# Side-chain replacements in a nanobody against translation initiation factor IF-3

The target was IF-3 from Katanobacteria, possibly a single domain of it: MYLKLNEKIGSKEVRLIDQNGENVGVKSRDEAIKMAKELGLDLLEVSGSAVPPVCKIIDYNKYLYEQKGKLKKSKSKKTELKEFTMSPNISEGDLNVRIKRAKEFLEDGNMVKFTVKFKGREATYPERGEIKIKIIESELNGMGKVERPLQMVGQLMTVTFMPVSK

The starting binder was this nanobody, numbered sequentially rather than by an antibody scheme: QVQLQESGGGLVQAGGSLRLSCAASGSTSGIYYMGWYRQAPGKEREQVAGILRDGLAWYADSVKGRFTISRDNDTVYLQMNSLKPEDTAVYYCAARERRGLLSESSFRYWGQGTQVTVSS

The predicted pose of the binder on its target:
């Protein structure tokens, strides 16, 4: 079982959130379990990384139902990240092909990442890649919004766009 | 070691044209990227256009289709057409050496600026 309920909670003390969502402070685990059982509910550990761990008085079956709903909603989401890799010396024609594809992906609700990959000594002259990305930003204006700004790590220069909400 | 001298600014009616020039002199062999910035009163300085030695160029959205940057060795030009009152600003020529830098602060050389005023 991945979830720690009631007596499965390993800490002797817990930060307790009551059935109304209110933080009622630090309680012993056994007191928190007693409070939950008096309400006909369960004590669930929702954050084990905290000290003391954060626990919540909840209806466990309702919690599982809501978690299944969140997983189903997340899995039905069709947003993907589409990636393009290119040289800083990419031709205008090849760049335009990638831009056209990126527009189509953004219209479909996908995120788009461009990576300029520098080879050898190219990394000492990043300006060419910077200009290519500035061109991409301009051409995608109104269709894509910069999600992650231009950055360079090692020999990779990247920028990420998300679709613009209408 | 590098000096930038701008020329070509002035007063022009809306819809008119101006051509700015910026000549680089001195130890220019290391200059790879040149460009134009502008600053309107009460606003932050913004990049207008940039160009590499081999002619690869970029334009800000606000001027795309109206302005053309070009370069002949160590001289860069900005042809400004269909000028609008919003283009009123001091225009600065800027240059930088080949560096792995991606920000405005990487520009080592700046001109003194030339005023462009577009009247309605």
């Amino acid at each position: 079982m991945y979830l720690k309920l009631n007596e499965k909670i390993g800490s002797k003390e817990v930060r307790l959130i009551d059935q109304n969502g209110e933080n009622v402070g630090v309680k012993s685990r056994d007191e928190a379990i007693k409070m939950a059982k008096e309400l006909g509910l369960d004590l669930l550990e929702v954050s084990g990384s905290a000290v003391p761990p954060v626990c919540k008085i909840i209806d466990y079956n309702k919690y599982l139902y809501e978690q299944k709903g969140k997983l189903k909603k997340s899995k039905s989401k069709k947003t993907e990240l589409k990636e393009f890799t290119m040289s800083p010396n990419i031709s205008e024609g090849d760049l335009n092909v990638r831009i056209k594809r990126a527009k189509e992906f953004l219209e479909d609700g996908n995120m788009v990442k461009f990576t300029v990959k520098f080879k050898g000594r190219e990394a000492t002259y990043p300006e060419r890649g910077e200009i290519k990305i500035k061109i991409i930003e301009s051409e995608l204006n109104g269709m894509g919004k910069v999600e992650r700004p231009l950055q360079m790590v090692g020999q990779l220069m990247t920028v990420t766009f998300m679709p613009v909400s209408k | 070691q590098v000096q930038l001298q701008e020329s070509g600014g002035g007063l022009v009616q809306a819809g008119g044209s101006l051509r700015l020039s910026c000549a680089a002199s001195g130890s220019t062999s290391g200059i790879y990227y040149m460009g134009w910035y502008r600053q309107a009163p009460g606003k932050e300085r913004e990049q207008v256009a940039g160009i590499l030695r081999d002619g690869l160029a970029w334009y800000a959205d606000s001027v795309k289709g109206r302005f053309t940057i070009s370069r002949d060795n160590d001289t860069v030009y900005l042809q400004m057409n269909s000028l609008k009152p919003e283009d009123t600003a001091v225009y600065y020529c800027a240059a930088r050496e080949r560096r792995g830098l991606l920000s405005e602060s990487s520009f080592r050389y700046w001109g003194q600026g030339t005023q462009v005023t577009v009247s309605s």

The site was a mostly helical stretch of the target from T124 to N141, joined by L150 and M157. It presented nonpolar I131 among charged E127, R128, E130, K132 and K134. All structures and binding effects here came from computation, not experiment. Each variant was built on the incumbent, the best design so far, and compared with it.

## Contacts across the three loops

Y32R/L101I was computed to be about neutral, and neither replacement was kept. In CDR1, R32 still lay against target E127, as the tyrosine had, and also reached Y125. In CDR3, L101 had only grazed target P126 and E130, whereas I101 packed against L150. These gains may have been offset elsewhere, since binder D61 lost its hydrogen bond to N141 and binder R98 left Y125.

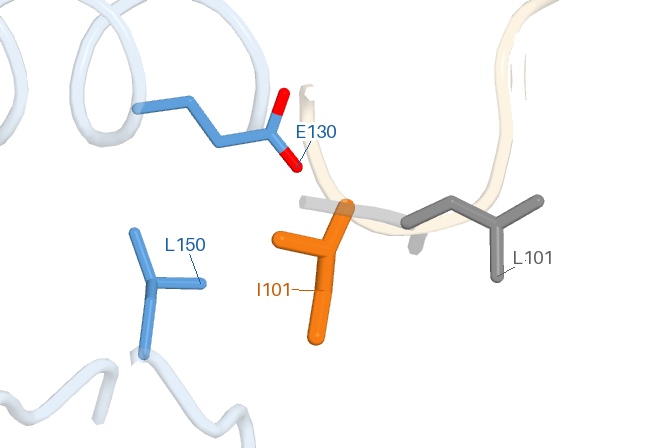
L101I near target E130 and L150, with the old binder laid onto the new pose, the old side chain gray, the new one orange and target residues blue. Each close-up shows one of several predicted models, with close polar atoms joined by dashes; the text follows the consensus of the predictions, so the two can differ.

Y33R was computed to be unfavorable. The tyrosine had rested on target I131, and the arginine variant could not be placed reliably. A positive charge was probably a poor neighbor for that nonpolar side chain.

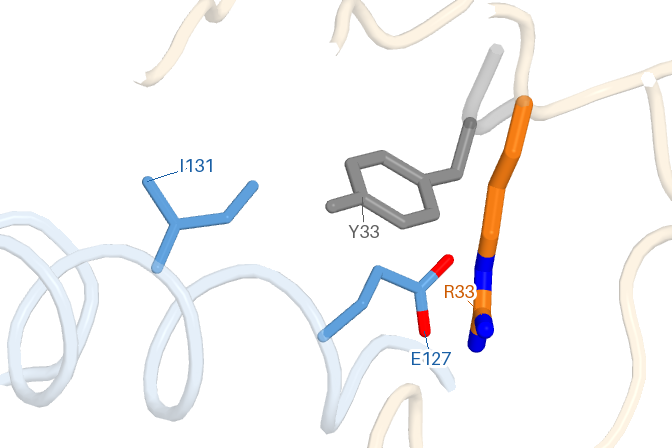
Y33R with target E127 and I131.

For D54Q in CDR2, the computed effect was also unfavorable. The aspartate had formed a salt bridge with target R128. Glutamine is longer and uncharged, so losing that pairing may explain why no dependable binding geometry emerged.

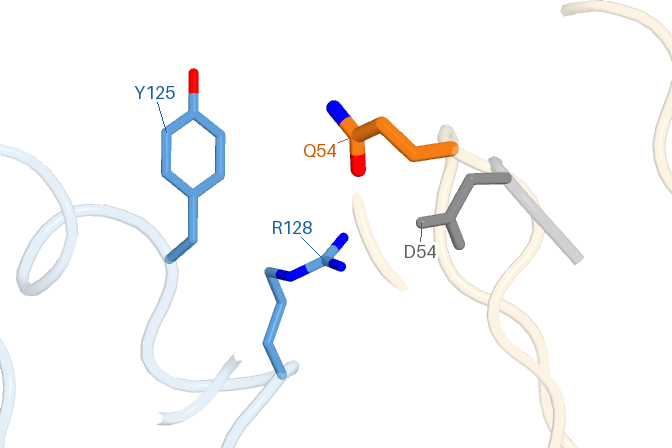
D54Q with target Y125 and R128.

L56Y/R98I was computed to be unfavorable and left the docking uncertain. Binder L56 had nestled against target R128, I131 and K132, while R98 had lain on Y125. A tyrosine ring might have crowded the first spot, or the shorter isoleucine might have fallen short of the second. The starting design remained the incumbent.

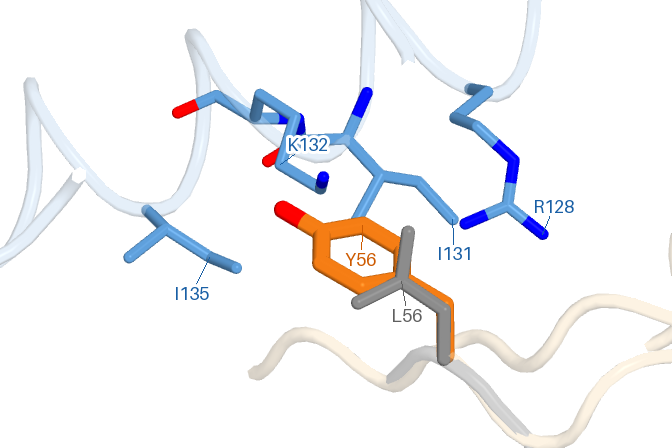
L56Y near target R128, I131, K132 and I135, with the variant laid onto the earlier design's pose.

## The CDR3 tip and CDR1

L102I was computed to be strongly favorable and became the incumbent. The leucine had touched target E130, L150 and M157. Isoleucine instead packed along the helix at E127, E130 and I131, and its backbone formed a hydrogen bond with E130. The two side chains are equal in size, but isoleucine branches nearer the backbone, which may have seated the loop better. The gain came even though binder Q47 and W58 lost their hydrogen bonds to target K134.

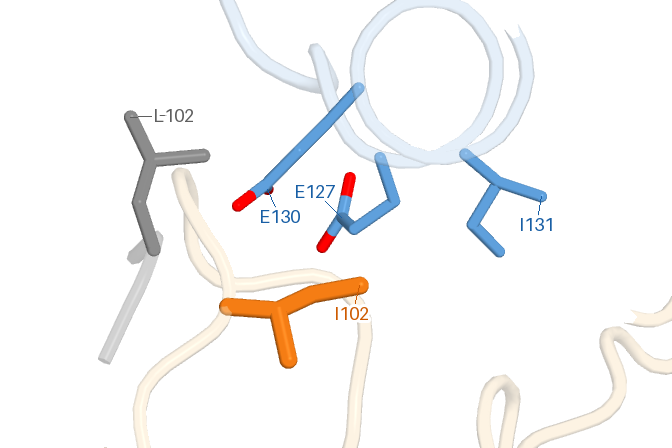
L102I with target E127, E130 and I131, the old binder laid onto the new pose.

The CDR1 pair Y32T/Y33F was computed to be strongly unfavorable. T32 replaced the tyrosine's packing on target E127 with a hydrogen bond and touched Y125, while F33 stayed on I131. In CDR3, however, R98 lost Y125, and R99 lost its backbone hydrogen bond to E127 while picking up contact with T124. Disturbing the neighboring loop may have cost more than the new contacts supplied.

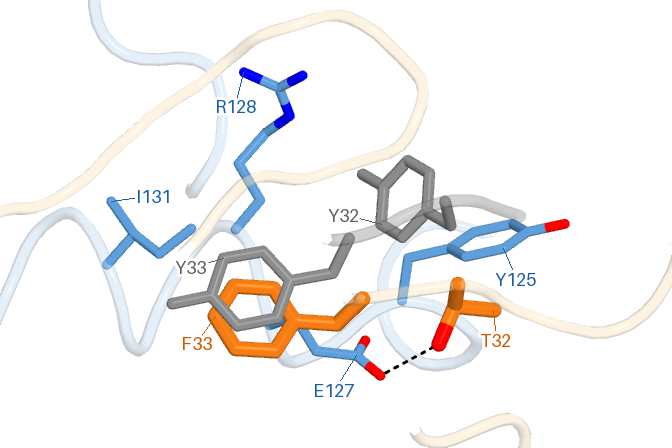
Y32T/Y33F with target Y125, E127, R128 and I131.

With Y33L/S103T, the computed change was favorable, and both replacements entered the incumbent. L33 gave up the tyrosine's contact with target I131, and neither serine nor threonine at 103 touched the target consistently. The contacts therefore did not explain the gain, and neither replacement could be credited alone.

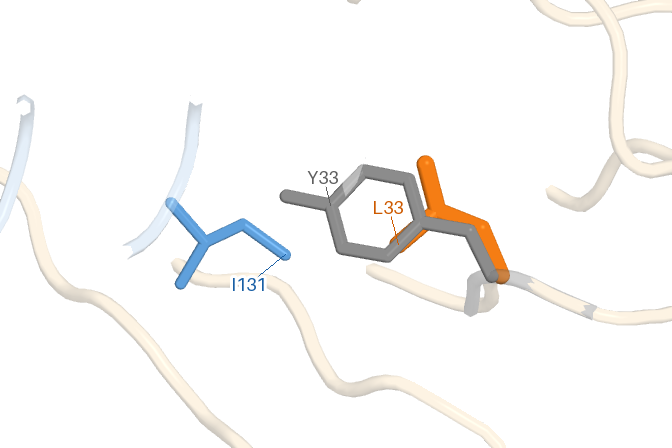
Y33L with target I131.

## Along the target helix

L101A/I102G was computed to be strongly unfavorable, with no trustworthy model of the complex. In the incumbent, L101 now packed against target P126, E130 and L150, next to I102 on the helix. Alanine and glycine removed most of this nonpolar bulk, and glycine may also have loosened the loop.

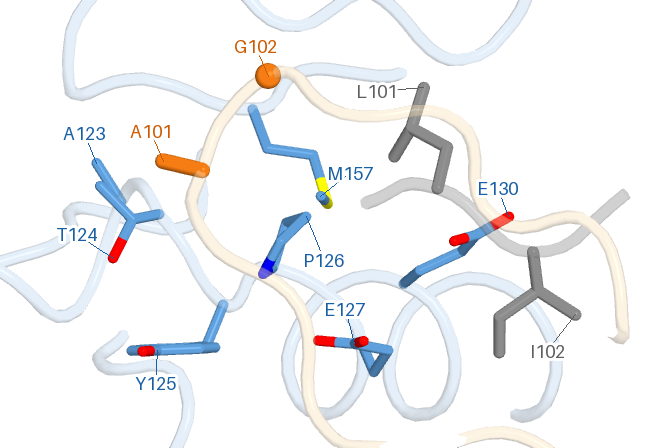
L101A/I102G near target P126, E127, E130 and M157, with the variant laid onto the earlier design's pose.

The computed effect of L56A/L101G was likewise strongly unfavorable, and the binder could not be positioned with confidence. One leucine had covered target R128, I131 and K132, and the other P126, E130 and L150. Even charged residues offer hydrocarbon stems to pack against, and these small replacements probably could not reach them.

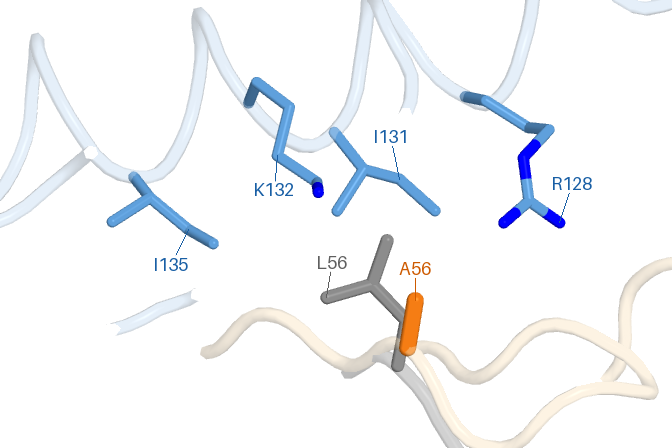
L56A with target R128, I131, K132 and I135.

D54S/I102V was computed to be highly unfavorable and gave no reliable pose. Serine lacked the charge that had paired with target R128. Valine kept isoleucine's branching but had one carbon fewer to lay against E127, E130 and I131. Either loss, or both, could have been responsible.

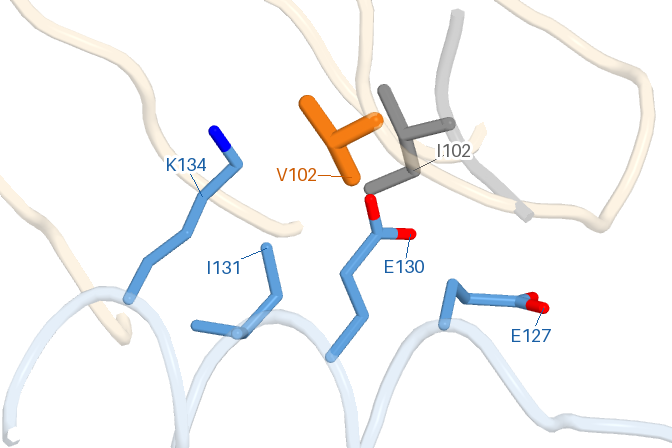
I102V with target E127, E130, I131 and K134.

## Around target E127 and R128

R96A, at the base of CDR3, was computed to be unfavorable. The arginine had formed a salt bridge with target E127, whereas alanine made no lasting contact. As a single replacement, it pointed to the value of a long, positive side chain here.

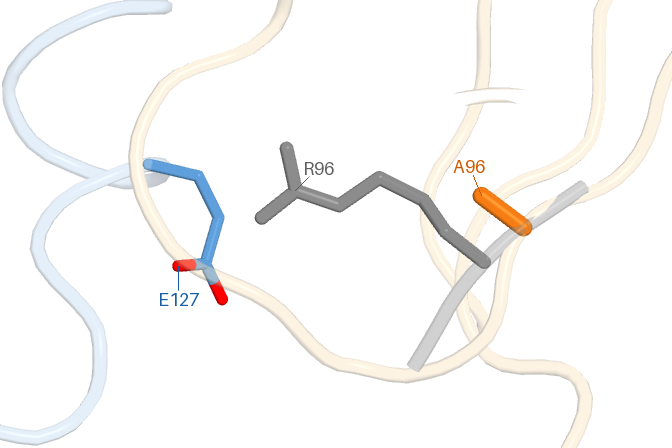
R96A with target E127.

For R96L, the computed effect was strongly unfavorable, and the binding mode became uncertain. Leucine offered more bulk than alanine but still no partner for the charge on target E127. A larger nonpolar group beside that carboxylate may have added a penalty of its own.

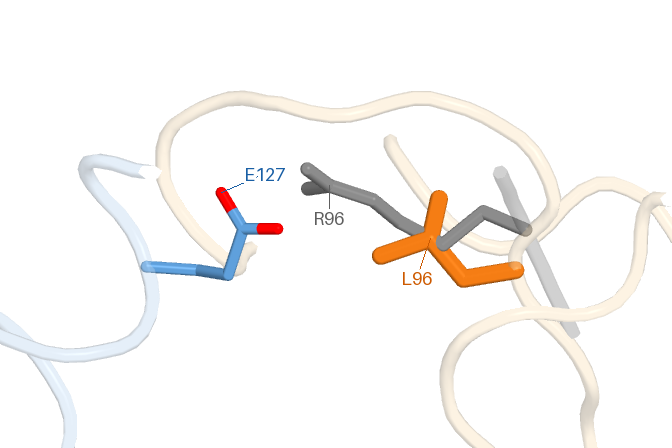
R96L with target E127.

W58K/R99M was computed to be very unfavorable, with no convincing placement on the target. Binder W58 had packed against I131 and K134, so lysine both removed a ring and brought like charges together. R99 had bonded to target E127 through its backbone, which methionine could in principle also do. This made W58K the likelier cause, though it was not tested alone.

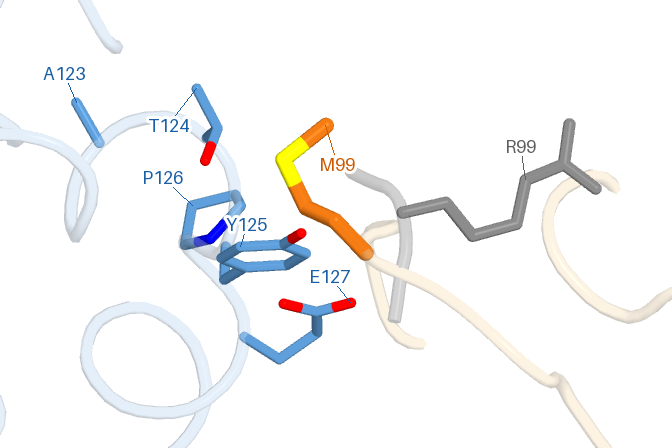
R99M near target T124, Y125, P126 and E127, with the variant laid onto the earlier design's pose.

The CDR2 pair L52E/D54N was computed to be strongly unfavorable and also lacked a dependable pose. L52 had packed against target R128 and I131, so glutamate would have put a charge on a partly nonpolar surface. Asparagine kept the shape of D54 but not its charge, and the new glutamate apparently did not compensate as a partner for R128.

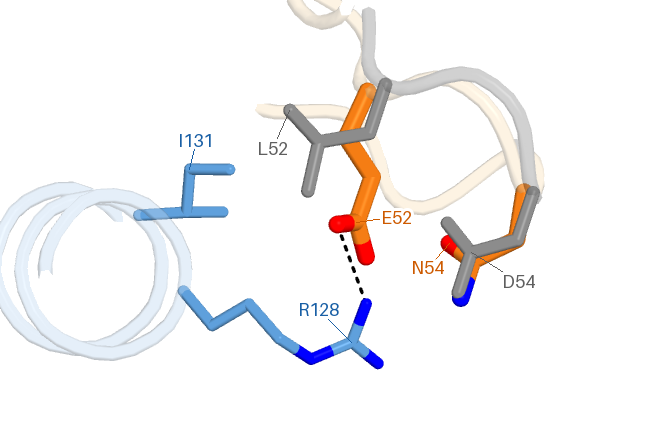
L52E/D54N with target R128 and I131.

## CDR3 and the aromatic contact of CDR2

On its own, L101G was computed to be strongly unfavorable. Where leucine had packed against target P126, E130 and L150, glycine only skimmed P126, E127 and E130. Neighboring I102 also lost contact with E127, and a new contact between binder D61 and target N141 did not make up for this. The side chain at 101 thus seemed to support the loop as well as touch the target.

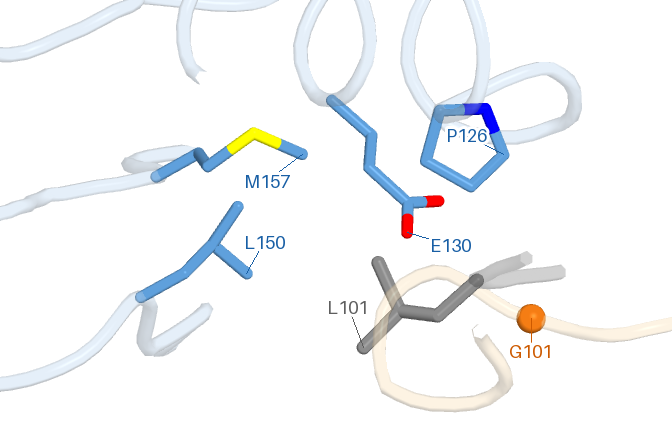
L101G with target P126, E130, L150 and M157.

L101I was computed to make essentially no difference, and the incumbent kept its leucine. Isoleucine packed only against target E130, giving up P126 and L150. Set beside the glycine result, this suggested that nonpolar bulk at 101 mattered more than its exact partners.

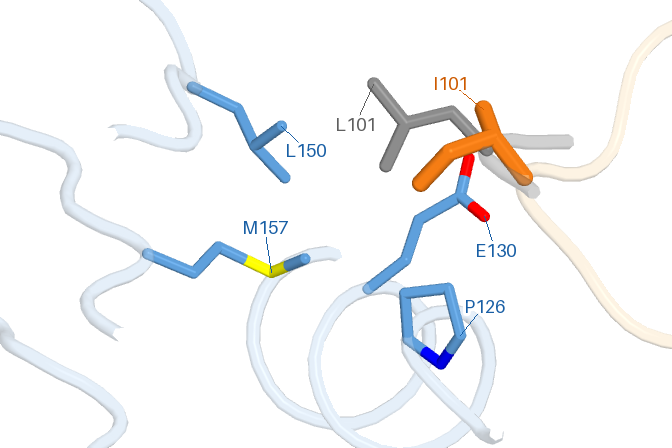
L101I with target P126, E130, L150 and M157.

W58Y/R99H was computed to be favorable, and both replacements were kept. Y58 lay against target I131 and K134 as tryptophan had, and H99 preserved the backbone hydrogen bond to E127. Unlike W58K/R99M, this pair retained a ring at 58. The unchanged contacts did not explain the improvement or show which replacement produced it.

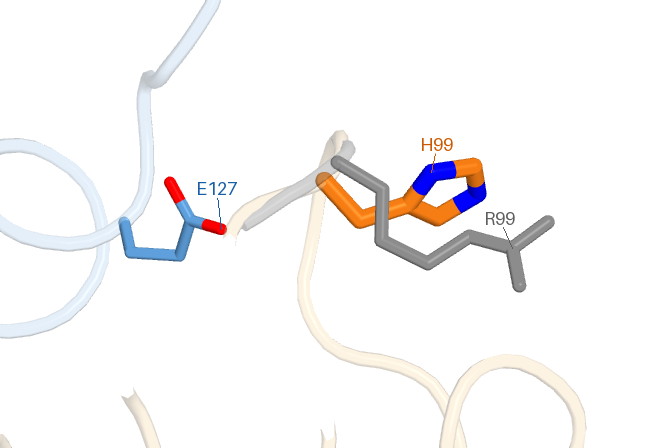
R99H with target E127.

## The interface as a whole

The best design carried Y33L/W58Y/R99H/L102I/S103T. It was predicted to bind far better than the start, through a confidently modelled interface.

Its sequence was: QVQLQESGGGLVQAGGSLRLSCAASGSTSGIYLMGWYRQAPGKEREQVAGILRDGLAYYADSVKGRFTISRDNDTVYLQMNSLKPEDTAVYYCAARERHGLITESSFRYWGQGTQVTVSS

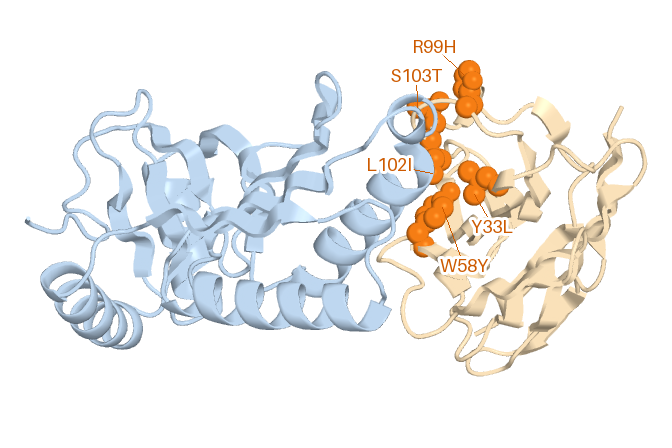
The final complex, with the target pale blue, the binder pale orange and side chains that differ from the start shown as orange spheres.

Against this target, the predictions favor nonpolar packing along the helix, flanked by complementary charges. In CDR3, they favor isoleucine at 102 against target E127, E130 and I131, with leucine or isoleucine beside it at 101. In CDR2, they favor leucines at 52 and 56 and an aromatic ring at 58 around target I131, though these positions were only changed in pairs. For charge, they favor binder D54 opposite R128 and binder R96 opposite E127.

Binder Y32 on E127 and R98 on Y125 completed the packing, while position 99 bonded through its backbone and accepted histidine. Framework D61 and K64 reached target S138, with K64 also pairing with E139, but neither was varied. The predictions argue against neutralizing 54 or 96, shrinking the side chains at 101 and 102, or introducing charges beside target I131.